Design review of an antibody Fv against a rhodanese-like domain

The starting design was an antibody Fv that sat on a largely helical face of a rhodanese-like domain-containing protein from Gammaproteobacteria, with loops from both its heavy and light chains in contact. All structures and changes in binding described here were predicted by computation, and none was measured.

Target sequence: MQEKTPLEIKEMMASNPILKIVDVREQWEFDKCHIANSKHIPMGKIPDSIDYFEGSSEYVIVCHHGIRSRTVALYLEQNGVNNLYNLTGGLEKWSDDVDPDMEKYR

Starting design: VH: QVQLQQPGTELVNPGASLKMSCKTSGYTFTRYSMHWVKQTPGQGLEWIGAIYPLDRETSYSQKFKGKATLTTDTSSSTAYMQLSSLTSEDSAVYYCARGFFLALDYWGQGTSVTVSS VL: QIVLTQSPSSLAVSVGEKVTLSCKSSQSLLYSEYANKYRAWYQQKSGRSPKLLLHWVSYRFSGVPDRFTGSGSGTDFTLTISSVKAEDLAVYYCQQRNFELATFGGGTKLEIK

Predicted complex (target, then binder):
């Protein structure tokens, strides 16, 4: 699993057609804002969702500050999932560096 | 093999501060949170707080805000907890424990702190 | 503040008996439909550090014998030992956690007759 900055992930989204964004925040957080075309799998559902990651895609795990998503990525890696990235700084940093129009919350 | 090494005992004077260590090996230090837990005889386990080394984020139990300060040294893969203004009520065993997916999977052997009267 | 109440505070049983330890939280974590699944159990033998037994309510940690099982929902959670062995003499702690905070129960001391 690799840490990637918002600008690095933005570049990867433009060049990697098999890159998928997985948002592990709560439903209310996802409804408030999210990266377009993100798959929403709340952190607490991840243990029951390993099958989603069995493909040949590459996955960016995302949360608000990059901490919950790192925990999820490590869990997935220990369960045999490869090709994982963590969005460093989460959507808070994403809204600062990539999408200034994204609605911010606490 | 994951290991968390703590000093066995610390004897300190009332009113002093104490900084105790938790030296880690066998895993990537910055990937995991580090937690600290107090155990007094007969009172069980109390969660003190956690630190996330890569993000430099901390979280504290309300009871320990102002009492405990958590830091890390990533170059030596070591976590630290400083306790301030020590009293006899701070005499306890203090554990460090690694966070993994909302559980504490590996624990240090504990540091027994005695605050002399 | 979430308070975890474990019962009984202590019990003594014979080898081979089934035991059930209770952990009740003072309130449900209703902000997430999965928050009530962030429950763990720890075993602490005298003079030793705690060891993780179960996490996410019922998932056994690596190397934990299958006689240890967990269940529960809402505010009520249990640890069951289906056939107690002499080596199970310990204090058992439940834990409830969200990502920012954690709370332990007061513990249950299991003694072997």
């Amino acid at each position: 699993m690799q840490e990637k900055t918002p600008l690095e992930i933005k570049e990867m989204m433009a060049s990697n057609p098999i890159l998928k964004i997985v948002d592990v925040r709560e439903q209310w957080e996802f409804d408030k804002c999210h990266i377009a075309n993100s798959k929403h799998i709340p952190m607490g559902k991840i243990p029951d969702s390993i099958d989603y990651f069995e493909g040949s895609s590459e996955y960016v795990i995302v949360c608000h500050h990059g901490i919950r998503s790192r925990t999820v990525a490590l869990y997935l890696e220990q369960n045999g999932v490869n090709n994982l990235y963590n969005l460093t700084g989460g959507l808070e940093k994403w809204s600062d560096d990539v999408d200034p129009d994204m609605e911010k919350y606490r | 093999q994951v290991q968390l090494q703590q000093p066995g005992t610390e004897l300190v004077n009332p009113g002093a501060s104490l900084k105790m260590s938790c030296k880690t090996s066998g895993y990537t230090f910055t990937r995991y949170s580090m937690h600290w837990v107090k155990q007094t005889p007969g009172q069980g386990l109390e969660w003190i707080g956690a630190i996330y080394p890569l993000d430099r984020e901390t979280s504290y139990s309300q009871k320990f805000k102002g009492k405990a300060t958590l830091t890390t040294d990533t170059s030596s893969s070591t976590a630290y907890m400083q306790l301030s203004s020590l009293t006899s009520e701070d005499s306890a065993v203090y554990y460090c424990a690694r966070g993994f997916f909302l559980a504490l999977d590996y624990w240090g052997q504990g540091t027994s702190v005695t605050v002399s009267s | 503040q979430i308070v975890l109440t474990q019962s009984p505070s202590s019990l003594a049983v014979s080898v081979g008996e089934k035991v059930t330890l209770s952990c009740k939280s003072s309130q449900s974590l209703l902000y997430s439909e999965y928050a009530n699944k962030y429950r763990a159990w720890y075993q602490q033998k005298s003079g030793r550090s705690p060891k993780l037994l179960l996490h996410w309510v019922s998932y056994r940690f690596s190397g934990v014998p299958d006689r240890f099982t967990g269940s529960g929902s809402g505010t009520d959670f249990t640890l069951t030992i289906s056939s107690v062995k002499a080596e199970d003499l310990a204090v058992y702690y439940c834990q409830q956690r969200n990502f920012e905070l954690a709370t332990f129960g007061g513990g249950t001391k299991l003694e072997i007759k």

Numbering runs sequentially along each chain, and binder residues are labelled heavy or light. In CDR-H3, heavy F100, F101 and L102 covered a mostly nonpolar target surface including M43, P47, L74 and Y75. CDR-H1 reached target M1, L74 and E77, while CDR-H2 lay against I67 and R70. The light chain surrounded target G44 and made hydrogen bonds to E26 and D48. Each candidate was compared with the baseline, the best design up to that point.

Heavy L54→R, in CDR-H2, caused a large decrease in predicted affinity. The leucine had packed against target E3 and R70, but the candidate could not be placed on the target with confidence. Repulsion from R70 was conceivable, though no reliable structure supported that explanation.

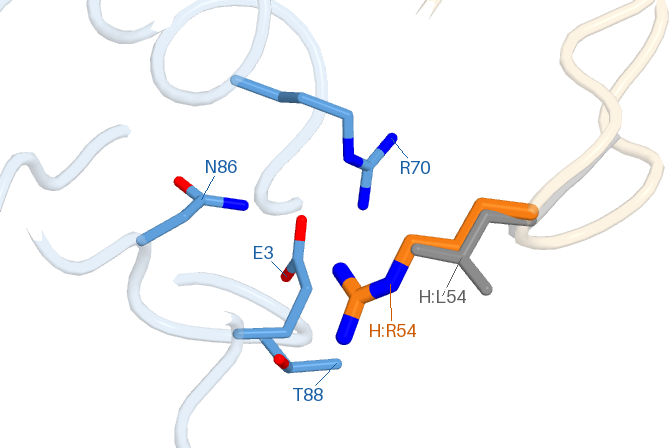
Heavy L54→R overlaid on the earlier pose near target E3 and R70, with the old side chain gray, the new one orange and target residues blue. Here and below, any dashes link polar atoms that lie close in one sampled model; some don't hold up in repeat predictions, and the text doesn't count them.

With heavy R31→K, in CDR-H1, predicted affinity decreased sharply. The arginine had hydrogen-bonded to the backbone of target M1, rested on L74 and formed a salt bridge with E77. Lysine kept the positive charge, yet the position of this candidate was also uncertain, leaving the loss unexplained.

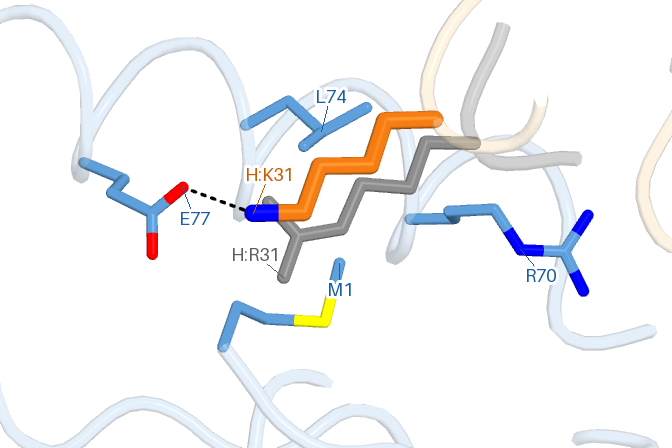
Heavy R31→K with target M1, L74 and E77.

Light F99→V, in CDR-L3, decreased predicted affinity. The phenylalanine had spanned target M43, I67, R68 and T71, whereas valine touched only R68. Heavy D55 also lost its packing against target I67. A short, branched side chain probably could not fill the space the ring had occupied.

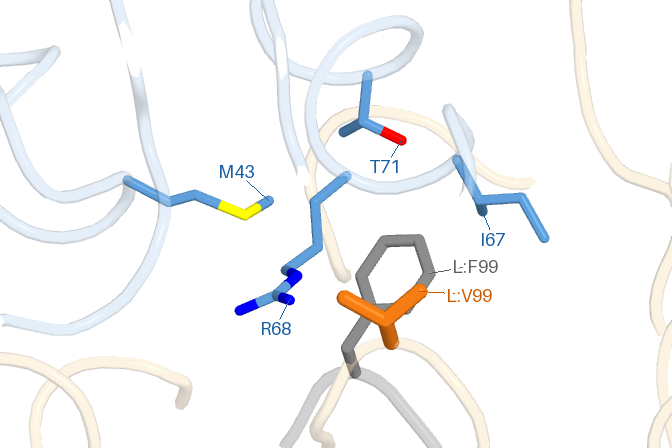
Light F99→V with target M43, I67, R68 and T71.

Heavy D55→E, in CDR-H2, increased predicted affinity and became part of the baseline. Both acids packed against target I67 and formed a salt bridge with R70, and heavy E57 lost its packing on I67. The contacts alone did not explain the gain, although the extra methylene may have let the carboxylate meet R70 with less strain.

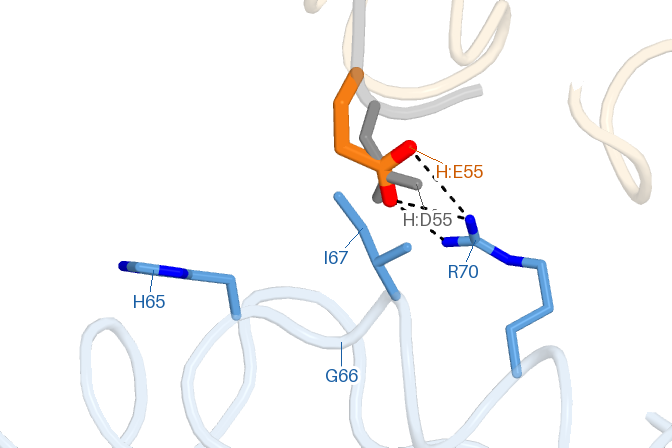
Heavy D55→E with target I67 and R70.

Heavy R31→K was tried again, now alongside heavy E55, and predicted affinity was essentially unchanged. Lysine kept the backbone hydrogen bond to target M1 and the contact with L74, and added packing on M1, but gave up the salt bridge to E77. That bridge appeared dispensable here, so the earlier loss was no general verdict on lysine. The baseline kept arginine.

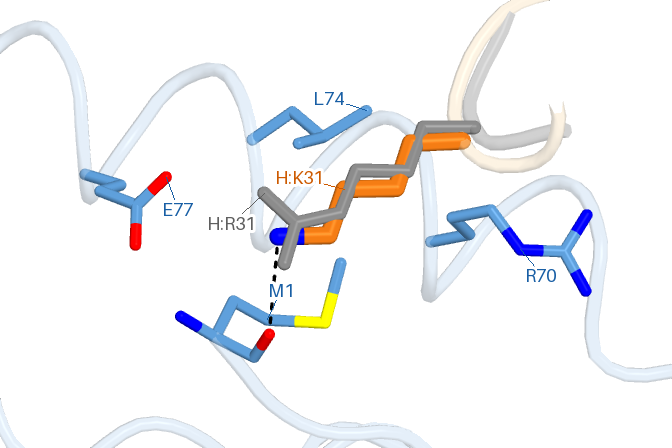
Heavy R31→K with target M1, L74 and E77.

For light Y34→Q, in CDR-L1, predicted affinity decreased. The tyrosine in this baseline lay across target P42, G44 and K45, and glutamine kept G44 and K45 but missed P42. Light F99 also lost target T71, while light K37 gained a salt bridge with target D48. The flat ring seemed to cover this stretch better than a flexible amide.

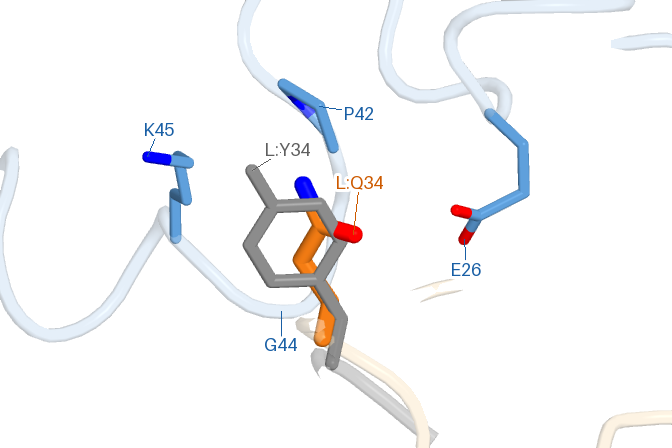
Light Y34→Q with target P42, G44 and K45.

Combining heavy E55→R in CDR-H2 with light S32→N in CDR-L1 decreased predicted affinity greatly. The glutamate had paired with target R70 and the serine had hydrogen-bonded to target E26, but no dependable binding arrangement emerged for the candidate. Putting a positive charge opposite R70 was a plausible cause, though the effect of the asparagine could not be separated from it.

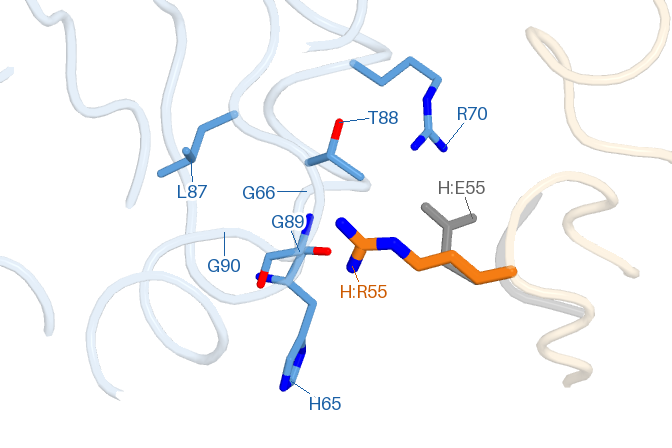
Heavy E55→R overlaid on the earlier pose near target H65, G66 and R70.

Light Y59→R, in CDR-L2, brought an increase in predicted affinity and was carried forward. The tyrosine had packed on target P47 and hydrogen-bonded to D48. Arginine gave up the packing and formed a salt bridge with D48, which suggested that a complementary charge was worth more here than a ring.

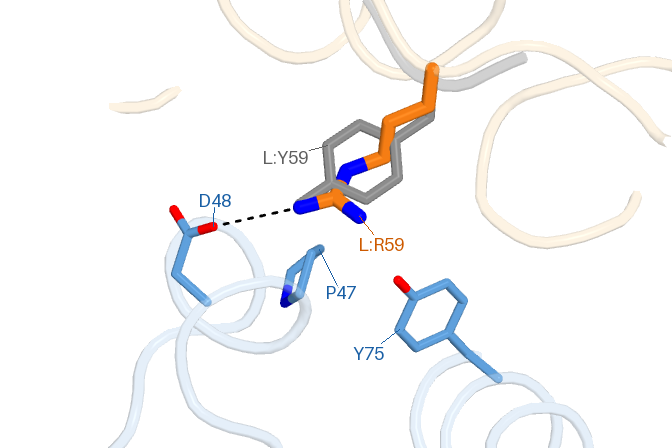
Light Y59→R with target P47 and D48.

When heavy L54→R was repeated on the baseline carrying heavy E55 and light R59, predicted affinity stayed about the same. Like leucine, arginine packed against target E3 and R70, though it brought its own positive charge close to R70. Light R59 gained a hydrogen bond to the backbone of target P47. Arginine's effect thus seemed to depend on the surrounding design, and leucine was retained.

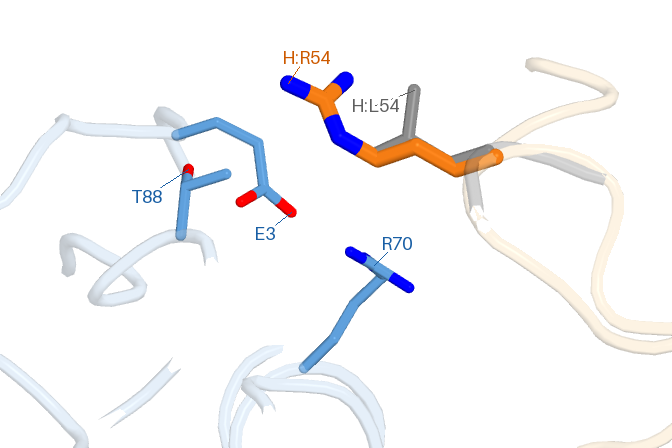
Heavy L54→R with target E3 and R70.

Heavy F101→L, in CDR-H3, produced a large decrease in predicted affinity. The phenylalanine had nestled among target P47, T71, V72 and Y75, while leucine reached only T71 and Y75. Being nonpolar was apparently not enough, and the broad ring was probably needed to bridge from P47 to the helix carrying V72.

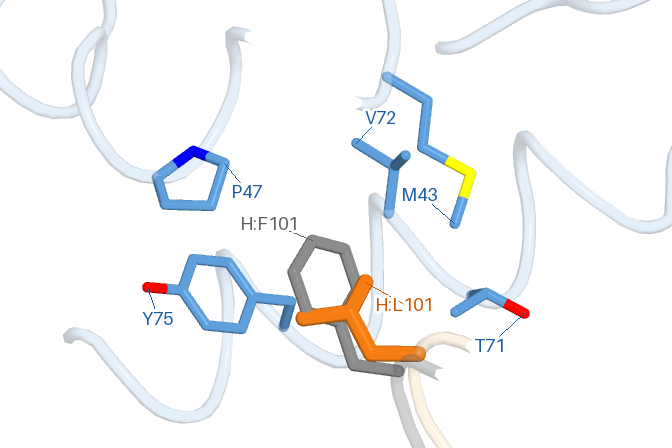
Heavy F101→L with target P47, T71, V72 and Y75.

The CDR-H3 pair heavy F100→Y and heavy L102→F decreased predicted affinity. Heavy Y100 kept target Y75 and Q78 and added a hydrogen bond to Q78, but lost L74. Heavy F102 packed on target M43 as leucine had, and light Y38 picked up a hydrogen bond to the target G44 backbone. Lost nonpolar contact or extra bulk could have outweighed the polar gains, and neither substitution was tested alone.

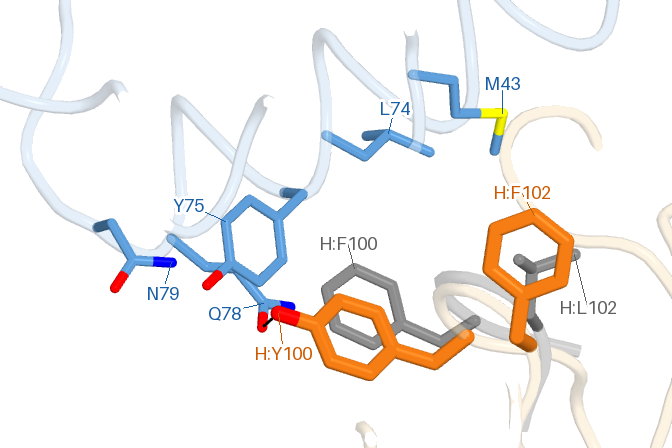
Heavy F100→Y and L102→F with target M43, L74, Y75 and Q78.

After heavy L102→G, also in CDR-H3, predicted affinity decreased steeply. The leucine had rested on target M43, and glycine made no lasting contact, although heavy F101 gained a backbone hydrogen bond to target T71. Removing the side chain probably left M43 less well covered and may have loosened the loop.

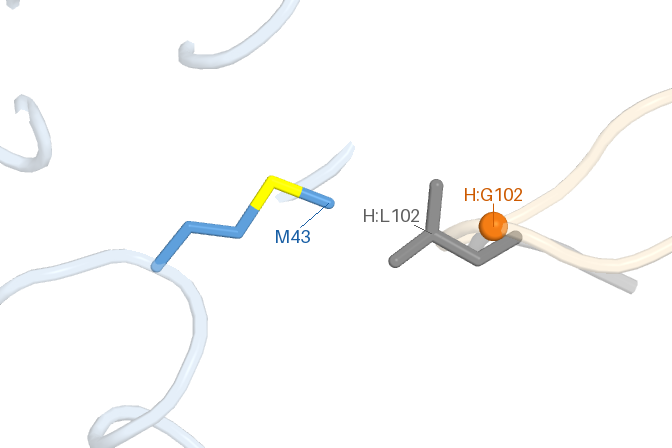
Heavy L102→G with target M43.

Heavy R31→I in CDR-H1, together with heavy F100→P in CDR-H3, gave a large decrease in predicted affinity. Isoleucine kept target L74 but lost the polar links to M1 and E77, and proline held none of the phenylalanine's contacts with L74, Y75 and Q78. Heavy F101 shifted from target P47 and T71 toward L74 and Q78, heavy L54 left target R70, and light Y38 gained target M43. This looked like a displaced CDR-H3, which proline could cause, but the loss belonged to the pair.

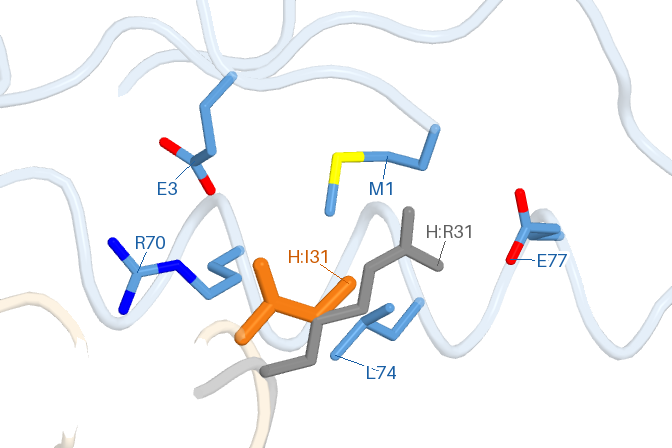
Heavy R31→I with target M1, L74 and E77.

Light W56→Q, in CDR-L2, led to a decrease in predicted affinity. Tryptophan had covered target G44 and P47, and glutamine touched only P47. Light K37 came into contact with target G44, and heavy F101 made a backbone hydrogen bond to target T71, without making up the difference. Because glycine leaves the backbone exposed, a broad ring was likely the better partner for G44.

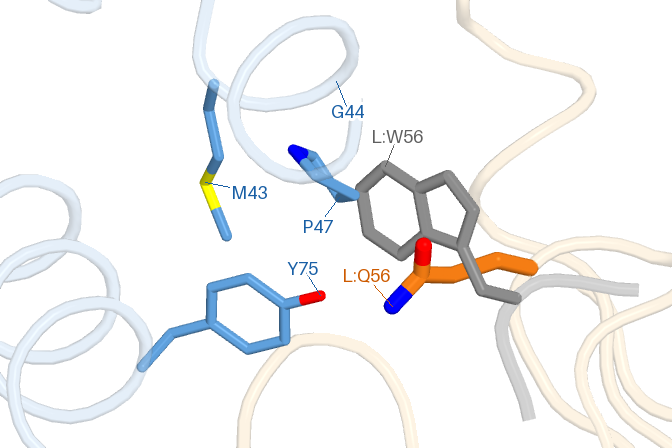
Light W56→Q with target G44 and P47.

Heavy T30→D, in CDR-H1, left predicted affinity about level and was not kept. The threonine had only grazed target R70, and aspartate made no persistent contact. The added negative charge was apparently too peripheral to pair with R70.

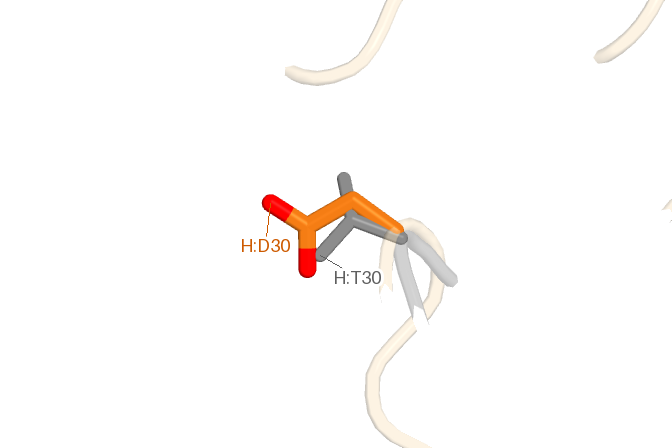
Heavy T30→D, with no target residue close enough to be drawn.

With heavy F101→V, in CDR-H3, the decrease in predicted affinity was large. Valine, like leucine before it, kept target T71 and Y75 and lost P47 and V72. A new hydrogen bond from light Y34 to target K45 did not compensate. The shared pattern strengthened the inference that this site needed the reach of the ring.

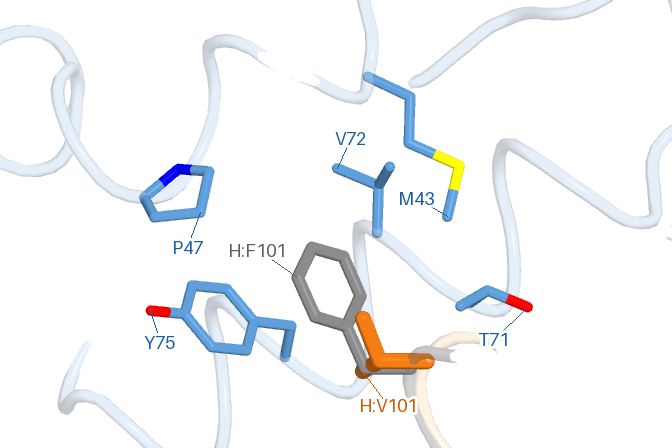
Heavy F101→V with target P47, T71, V72 and Y75.

Heavy E57→K in CDR-H2, paired with light F99→Y in CDR-L3, increased predicted affinity, and both entered the baseline. Heavy position 57 only brushed target I67 before and after. Light Y99 kept target M43 and R68, lost I67 and added a hydrogen bond to E26, while heavy F101 gained a backbone hydrogen bond to target T71. A ring with a polar tip offered a reasonable explanation, but the charge reversal at heavy 57 may also have contributed, and neither was isolated.

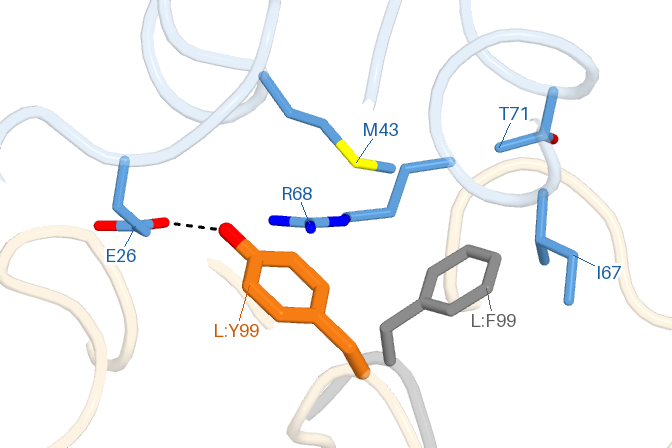
Light F99→Y with target E26, M43, I67 and R68.

That candidate was the best design overall, carrying heavy D55→E and E57→K with light Y59→R and F99→Y. Its predicted affinity showed a large increase over the start, and its interface was modelled with confidence.

Final design: VH: QVQLQQPGTELVNPGASLKMSCKTSGYTFTRYSMHWVKQTPGQGLEWIGAIYPLERKTSYSQKFKGKATLTTDTSSSTAYMQLSSLTSEDSAVYYCARGFFLALDYWGQGTSVTVSS VL: QIVLTQSPSSLAVSVGEKVTLSCKSSQSLLYSEYANKYRAWYQQKSGRSPKLLLHWVSRRFSGVPDRFTGSGSGTDFTLTISSVKAEDLAVYYCQQRNYELATFGGGTKLEIK

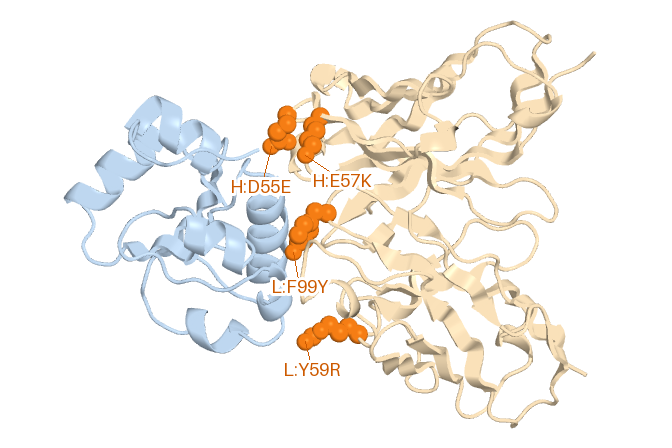
The whole final complex, with the target pale blue, the binder pale orange and side chains that differ from the start as orange spheres.

Against this target, the predictions favored large nonpolar and aromatic side chains at the center of the interface. Heavy F101 filled the site formed by target M43, P47, T71, V72 and Y75, heavy L102 covered target M43, and heavy F100 lay on target L74, Y75 and Q78, though it was only ever changed in pairs. Rings were also preferred at light Y34 and W56, around target G44, and at light 99, against target M43 and R68, where the final tyrosine also reached E26.

Around that center, the predictions favored complementary charges, with glutamate at heavy 55 for target R70 and arginine at light 59 for target D48. Heavy 31 accepted lysine and heavy 54 accepted arginine only on improved baselines, and neither helped, nor did an acid at heavy 30. The changes to avoid were shrinking heavy F101, heavy L102 or light 99 and replacing light Y34 or W56 with glutamine. Arginine at heavy 55 and proline at heavy 100 were also suspect, on evidence from paired substitutions alone. New hydrogen bonds elsewhere did not rescue candidates that had lost central packing.